The target is holo-[acyl-carrier-protein] synthase from Actinomycetes.

Target sequence: MTVVGIGVDLVHVPSFADQLEQPGTTFATAFLPGERSDVRSRPSDSARHFAVRWAAKEAVVKAWSASLHGEPPVMDEQVHHLIEVVADAWGRPRIRLHGEVAKHLDGHALEVSLSHDGDYAIAYVVLSR

Starting antibody Fv, with the heavy chain (HC) and light chain (LC) each numbered sequentially: VH: QVQLQQSDAELVKPGASVKISCKASGYNFLVYDMHWAKQKPEQGLEWIGYIDPLDGDTKYNEKFKGKATLTADKSSSTAYMQLNSLTSEDSAVYFCKRYTLKHWGQGTTLTVSS VL: DIQMTQSPASLSVSVGETVTITCRASENVKNELAWYQQKQGKSPQLLVYAASTLADGVPSRFSGSGSGTQYSLKINSLQSEDFGSYYCQHMYGYPYTFGGGTRLEIK

Predicted complex (target, then binder):
């Protein structure tokens, strides 16, 4: 398999939490039932857990965009709800794709790493084919 | 300025049902689960359950299954708890509570009396 | 279900004293433990979450500690506004059970 794109996203957790909580925003709809369940398992730090999953979704979009360098975008609608962060029993993250994103990236592999420190969460994604 | 405004106190007869409301303002209602708790006078608190207002997913304490039903209305940013087949044991103050631990409704006193 | 055993059930103390309230969980709750203060006729107010993190606006005379199955809330230099009831609650798995409460009264 050959690396065709990488993406990184850094999220300032307090700023993200403020945006997530504003009345009328649609950020909540980006998170799938499994992701909401995983955040629920760590109730005292939900803002960071949402933020790092947002960073992962953004990093996937960036890795995919990088793989298309010199070519037009394939999709121009919001895709965050089609990119799911799944954790195993030990909390190790993976990316699960849905819908049109899954179709466009068929035959690709995604690897993700998540970290946080202080007020920041970071996601790093490698897209391979 | 997060506020959880609960409906007024209720005086009801045994066997009736009641629906307690919890209207949320000052935040995005869909982000956080809404939890409910029961407190009898001079007694401890009991966790009843939660509802995820985004998709309607619920979880109940086994003690309250069949007694309580949790629903949410996205358009009015309001969570509801219905209590069925009321008895004197259901007389209590009921609280709604936002998931992030710190925001509670003011409480709704339910009195079940013949 | 994880049971929370809170002690003492009541305590009579004077302003300026130091108070410790304990909660013992029947299983490890992995520091998913909150403390609340409740004044008569009011809703509970969060004091501490994640076992030891002080909620915003809570005076520094309050502190939480513990891990595993044993947790404590400490109130240094008790003030007149600190009298009321105190509850712990775990949030490690369902149901989210509360301790039985501690009534803190003026001596």
């Amino acid at each position: 398999m050959t690396v065709v794109g990488i993406g990184v996203d850094l999220v300032h957790v307090p700023s993200f939490a403020d945006q997530l909580e504003q009345p009328g925003t649609t950020f909540a709809t980006a998170f799938l039932p499994g992701e909401r369940s995983d955040v629920r398992s760590r109730p005292s730090d939900s803002a960071r857990h949402f933020a790092v999953r947002w960073a992962a979704k953004e990093a996937v979009v960036k890795a995919w965009s990088a793989s298309l360098h010199g070519e037009p975008p394939v999709m121009d609608e919001q895709v965050h709800h089609l990119i799911e962060v799944v954790a195993d029993a030990w909390g190790r993250p993976r990316i699960r794709l849905h819908g049109e994103v899954a179709k466009h990236l068929d035959g690709h592999a995604l690897e993700v790493s998540l970290s946080h420190d202080g007020d920041y969460a970071i996601a790093y994604v490698v897209l391979s084919r | 300025q997060v506020q959880l405004q609960q409906s007024d106190a209720e005086l009801v007869k045994p066997g009736a049902s009641v629906k307690i409301s919890c209207k949320a303002s000052g935040y995005n209602f869909l982000v956080y689960d809404m939890h409910w708790a029961k407190q009898k006078p001079e007694q401890g608190l009991e966790w009843i359950g939660y509802i995820d207002p985004l998709d309607g997913d619920t979880k109940y304490n086994e003690k309250f299954k069949g007694k309580a039903t949790l629903t949410a209305d996205k358009s009015s940013s309001t969570a509801y708890m219905q209590l069925n087949s009321l008895t004197s044991e259901d007389s209590a103050v009921y609280f709604c509570k936002r998931y992030t631990l710190k925001h509670w409704g003011q409480g709704t006193t339910l009195t079940v009396s013949s | 279900d994880i049971q929370m055993t809170q002690s003492p059930a009541s305590l009579s103390v004077s302003v300026g004293e130091t108070v410790t309230i304990t909660c013992r969980a029947s299983e490890n709750v992995k520091n998913e433990l909150a403390w609340y203060q409740q004044k008569q006729g009011k809703s509970p107010q969060l004091l501490v979450y994640a076992a030891s993190t002080l909620a915003d606006g809570v005076p520094s005379r309050f502190s939480g500690s513990g891990s595993g199955t044993q947790y404590s809330l400490k109130i240094n230099s008790l003030q007149s506004e600190d009298f009321g009831s105190y509850y712990c609650q775990h949030m490690y798995g369902y149901p989210y059970t509360f301790g039985g409460g501690t009534r803190l009264e003026i001596k």

All structures and binding outcomes here were predicted by computer, not measured.

Round 1 was HC T100→P, in CDR-H3, where the threonine only grazed target S46. The modelled interaction got stronger, and this became the working design. Proline lay lightly against both P43 and S46, so a small nonpolar side chain may suit this spot better than one with a hydroxyl.

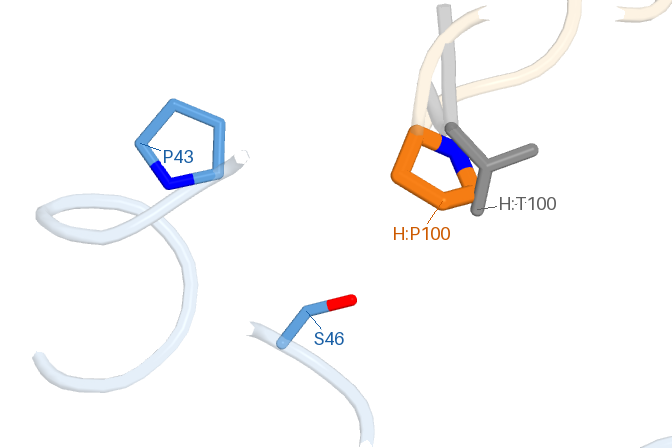
HC T100→P near target P43 and S46, with the old side chain in gray, the new one in orange and target residues in blue. Only one of the repeated predictions is pictured each time, with dashes for its possible hydrogen bonds; some don't hold up in repeat predictions, and the text doesn't count them.

Round 2 tried HC N28→D in CDR-H1. The asparagine rested against target E21, shared a backbone-to-backbone hydrogen bond with it, and hydrogen-bonded to T25 and its backbone. Predicted affinity was far lower. Aspartate still touched T25 but made none of those bonds, probably because it lacks the amide donor and brings a negative charge near E21.

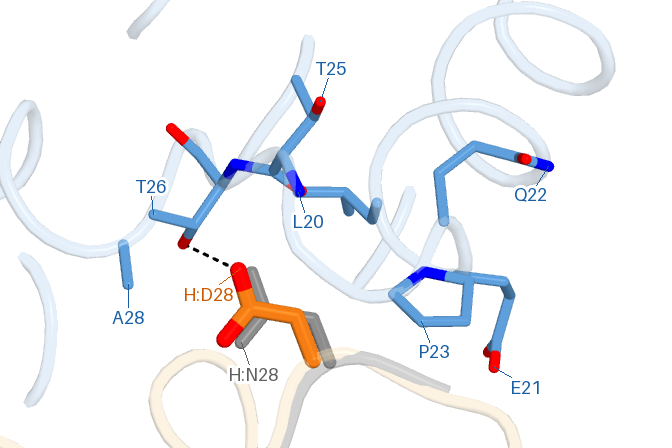
HC N28→D with the target segment around E21 and T25.

In round 3 the replacement was HC L101→Y, at a CDR-H3 position with no consistent target contact. Predicted affinity rose, and the tyrosine was carried forward. Its ring lay against target P43 and S44, and LC E32 also settled against S44. The larger side chain seems to have reached surface that leucine left uncovered, and aromatic rings generally pair well with proline.

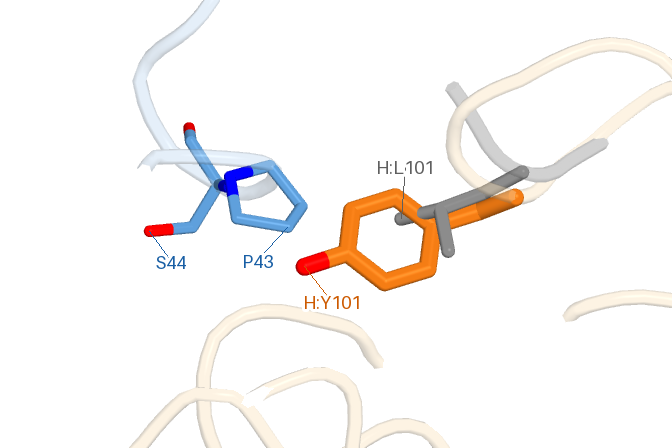
HC L101→Y beside target P43 and S44.

Round 4 made HC Y50→L in CDR-H2, where the tyrosine lay along target R40 and hydrogen-bonded to it. The modelled interaction became much weaker. Leucine had no lasting contact with the target. Although HC D55 gained a salt bridge to R36, the backbone hydrogen bonds linking HC L30 and V31 to R36, and HC Y99 to V39, disappeared. The ring probably supported R40 and helped seat the neighbouring loops.

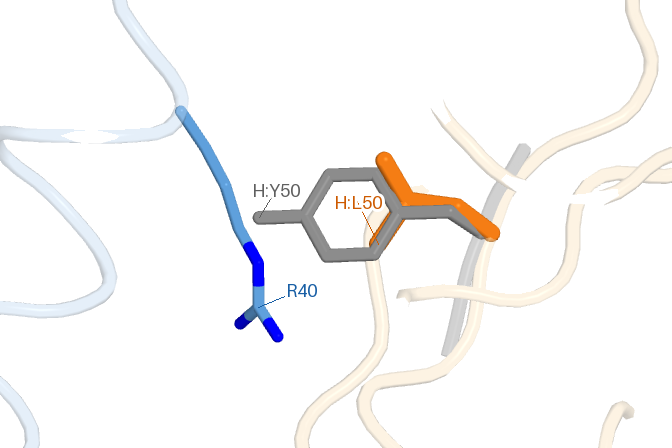
HC Y50→L next to target R40.

Round 5 tested HC N28→F, replacing the asparagine that bonded to target E21 and T25. This lowered predicted affinity sharply. Phenylalanine leaned on G24, T25 and A28, and HC V31 picked up a contact with A28, but the position's hydrogen bonds were gone. Extra nonpolar contact apparently could not make up for them.

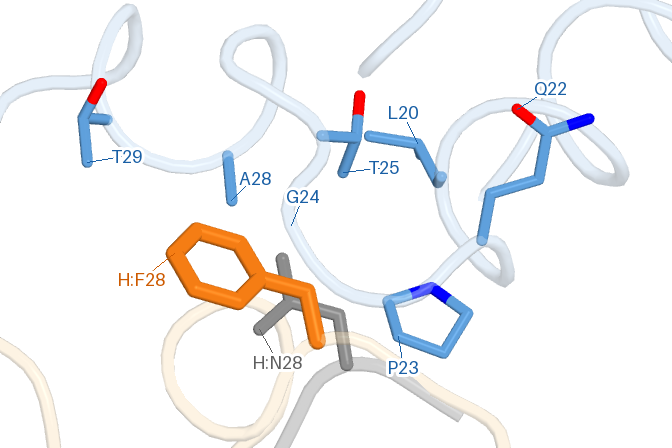
HC N28→F among target residues including G24, T25 and A28.

Round 6 moved to CDR-L2 with LC A50→N, where the alanine just brushed target S44. The modelled interaction got weaker. Asparagine pressed against S44 and formed a hydrogen bond with it, while LC E32 lost its close packing there. The two side chains may have competed for the same small serine, a reminder that a new hydrogen bond can cost an existing contact.

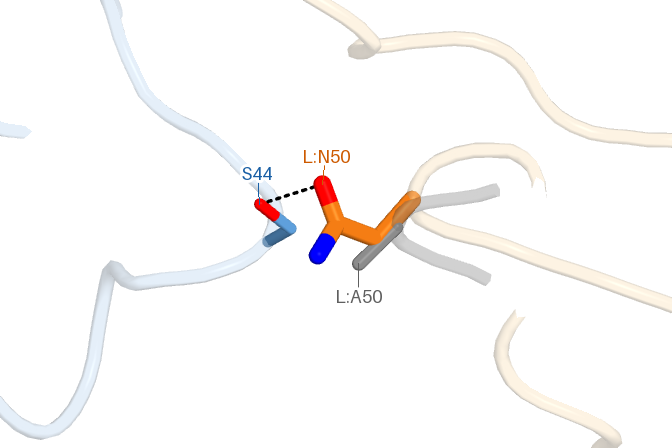
LC A50→N beside target S44.

Round 7 was LC E32→Q in CDR-L1. The glutamate sat against target P43 and S44 and hydrogen-bonded to both the side chain and backbone of S44. Predicted affinity came out far lower. Glutamine kept only the P43 contact. A carboxylate can accept hydrogen bonds on both oxygens, which likely let it hold S44 in a way the similarly sized amide could not.

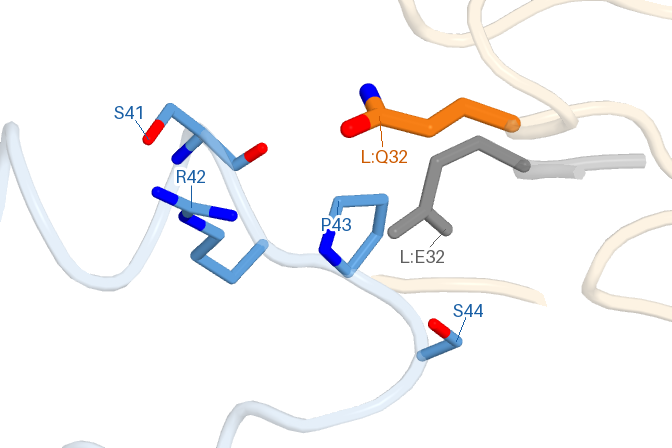
LC E32→Q with target S41, R42, P43 and S44.

In round 8, HC T58→I changed a CDR-H2 residue that had no regular contact with the target. The modelled interaction strengthened, and I58 joined P100 and Y101 in the working design. Isoleucine stayed clear of the target too, so the contacts do not explain the gain.

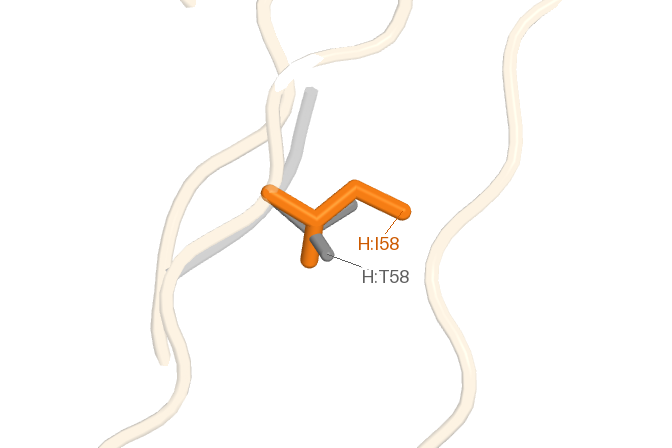
HC T58→I, with no target residue close enough to be drawn.

Round 9 tried HC R98→W in CDR-H3, where the arginine formed a salt bridge with target E21. Predicted affinity was essentially unchanged, and arginine stayed. Tryptophan rested against E21, and HC Y32 gained contact with target F50. HC Y99 gave up its V39 backbone bond and its packing against R40, but gained hydrogen bonds to S46 and the P43 backbone. These gains and losses may have roughly cancelled.

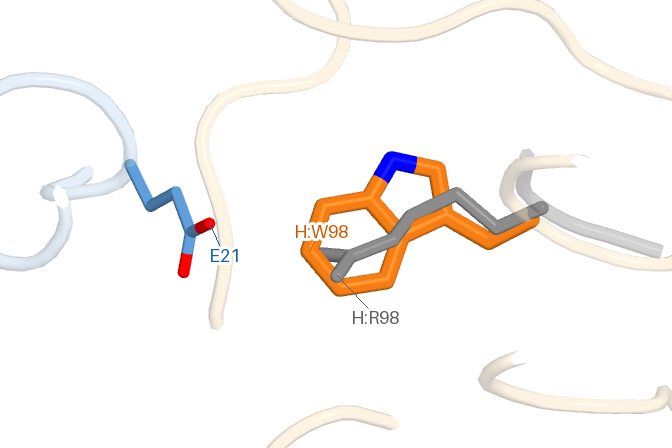
HC R98→W next to target E21.

Round 10 made HC L54→E, at a CDR-H2 leucine that nestled against target T29 and R36. The modelled interaction was much weaker. Glutamate touched R36 without forming a salt bridge and lost T29. Even beside an arginine, this spot seems to favor a nonpolar side chain, perhaps because HC D52 already supplied a charged partner for R36.

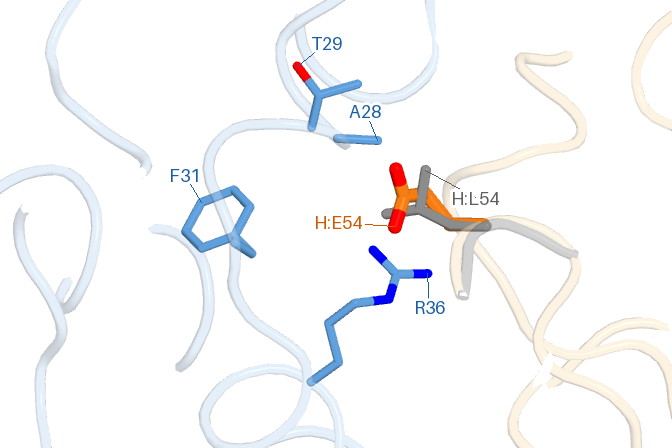
HC L54→E with target A28, T29, F31 and R36.

Round 11 tested HC P100→V, with the proline by then sitting against target P43. Predicted affinity held about level, so proline remained. Valine only skimmed P43 and S44, and HC L54 gained contact with A28. The HC R98 salt bridge was lost, as were the HC Y99 bond to V39 and its packing against R40. Since valine did about as well as proline, the advantage over threonine may come from nonpolar character more than from ring rigidity.

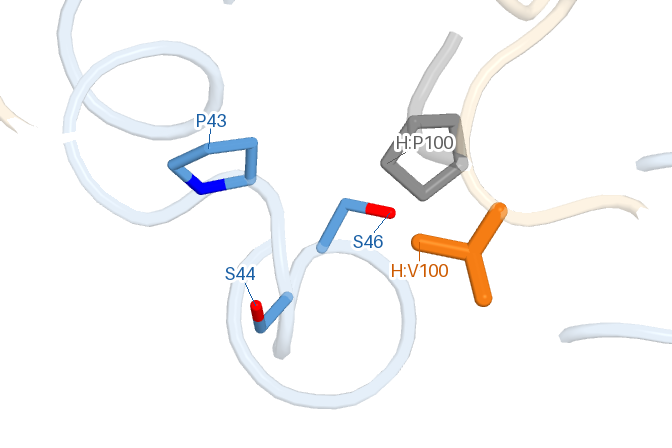
HC P100→V near target P43, S44 and S46.

Round 12 was HC Y50→Q, replacing the ring that lay along target R40. There was a large drop in predicted affinity. Glutamine hardly reached R40, and LC E32 lost its packing against S44. With leucine and glutamine both faring poorly, neither hydrophobicity nor hydrogen-bonding ability alone appeared sufficient, which points to the broad aromatic face.

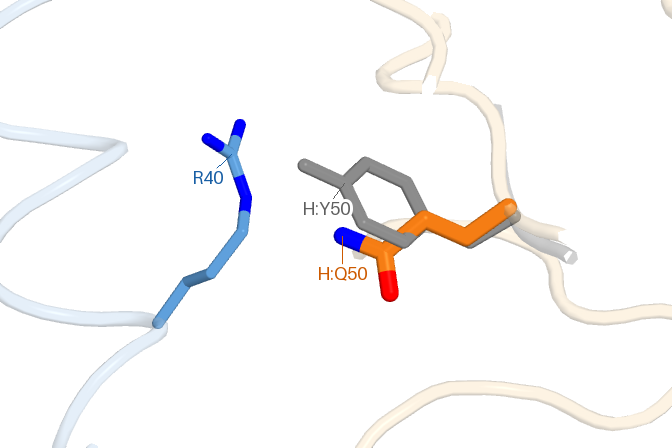
HC Y50→Q beside target R40.

In round 13, HC N28→Y again replaced the hydrogen-bonding partner of target E21 and T25. The modelled interaction weakened greatly. Tyrosine preserved the backbone bond with E21 and spread across P23, G24, T25 and A28, but made no hydrogen bond to T25. All three replacements here lost the T25 bonds, making those the likeliest reason asparagine was preferred.

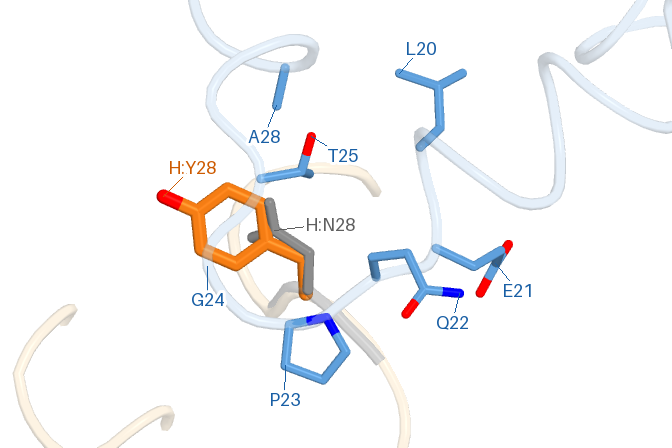
HC N28→Y with target L20 through T25 and A28.

Round 14 tried LC Y92→F in CDR-L3, where the tyrosine made no sustained target contact. Predicted affinity hardly moved, and the working design kept tyrosine. Phenylalanine did not engage the target either, so the hydroxyl probably contributed little.

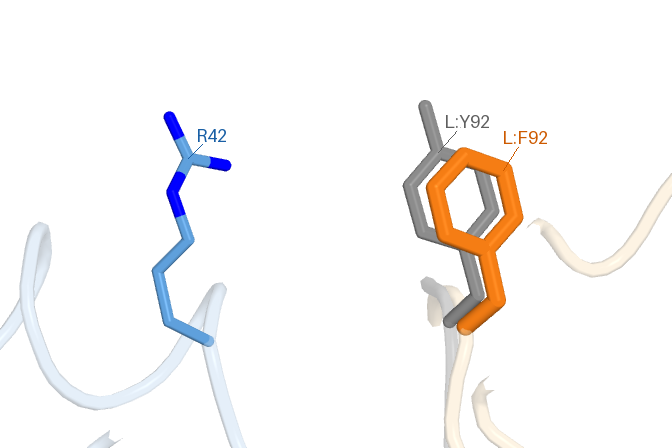
LC Y92→F near target R42.

Round 15 made HC R98→K, at the arginine paired with target E21. The modelled interaction stayed about as strong, and the replacement was not adopted. Lysine kept the salt bridge. Taken with the tryptophan result, this suggested a tolerant position where either a positive charge or a large ring could serve.

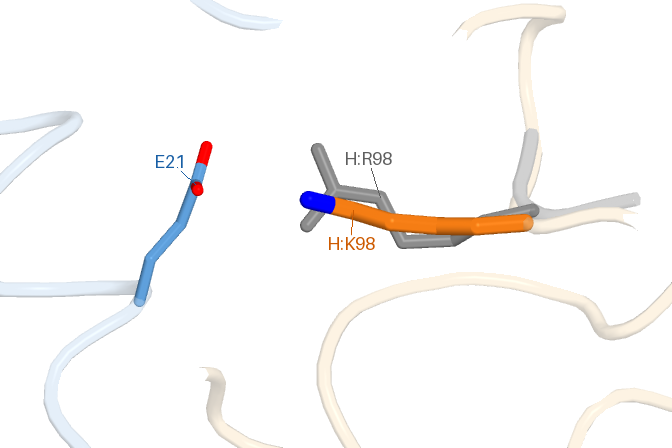
HC R98→K next to target E21.

Round 16 tested HC V31→F in CDR-H1. The valine touched target L20, and its backbone hydrogen-bonded to R36. Predicted affinity fell steeply. The ring reached target L20, A28, F31 and F50, but the R36 bond was lost. HC D52 gained packing against R40, while HC Y50 lost its own, and the HC D57 salt bridge to R40 and HC Y99 bond to V39 also broke. The bulk probably pushed the antibody out of register with those polar partners.

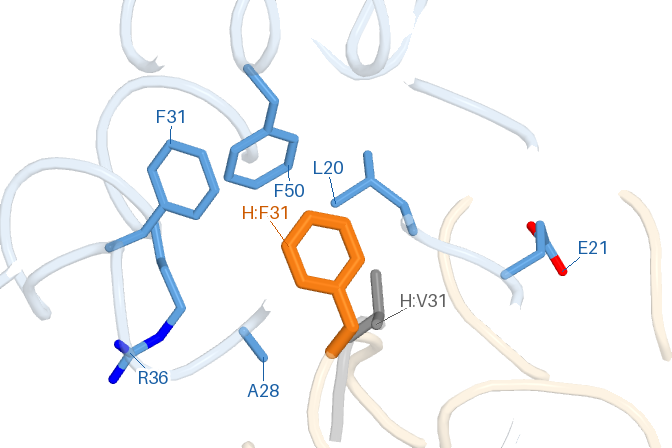
HC V31→F among target residues including L20, A28, F31, R36 and F50.

The best design overall was the one reached in round 8, carrying HC T58→I, T100→P and L101→Y. Its predicted affinity was far higher than that of the starting Fv, and its interface was modelled with confidence.

Final sequence: VH: QVQLQQSDAELVKPGASVKISCKASGYNFLVYDMHWAKQKPEQGLEWIGYIDPLDGDIKYNEKFKGKATLTADKSSSTAYMQLNSLTSEDSAVYFCKRYPYKHWGQGTTLTVSS VL: DIQMTQSPASLSVSVGETVTITCRASENVKNELAWYQQKQGKSPQLLVYAASTLADGVPSRFSGSGSGTQYSLKINSLQSEDFGSYYCQHMYGYPYTFGGGTRLEIK

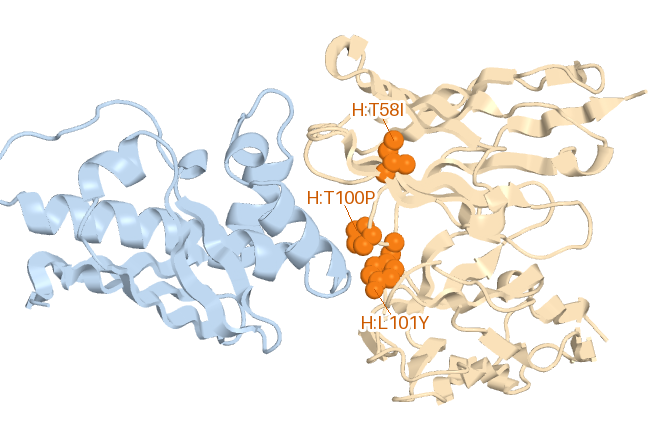
The whole final complex, with the target in pale blue, the antibody in pale orange and the side chains that differ from the start as orange spheres.

The predictions favor a binder that holds three parts of this target. At target L20, E21 and T25, they favor the small amide of HC N28 for its hydrogen bonds and a compact residue at HC V31. HC Y32 and R98 also engaged E21, though position 98 accepted lysine or tryptophan.

At target R36 and R40, they favor an aromatic ring at HC Y50 and a nonpolar side chain at HC L54. These sat alongside salt bridges from HC D33, D52 and D57, backbone bonds from HC L30 and V31, and contacts from HC Y99, although the aspartates, L30 and Y99 were never varied.

At target P43 and S44, they favor a small nonpolar residue at HC 100, tyrosine at HC 101 and the carboxylate of LC E32, with LC A50 left small. Away from the target, isoleucine was preferred to threonine at HC 58 for reasons that remain unclear.

The changes to avoid, by these predictions, are an acid or aromatic ring at HC 28, a bulky ring at HC 31, loss of the ring at HC 50, an acid at HC 54, and neutralizing LC E32 or crowding it from LC 50. Added contact tended to help when the existing hydrogen bonds to T25, R36 and S44 stayed intact.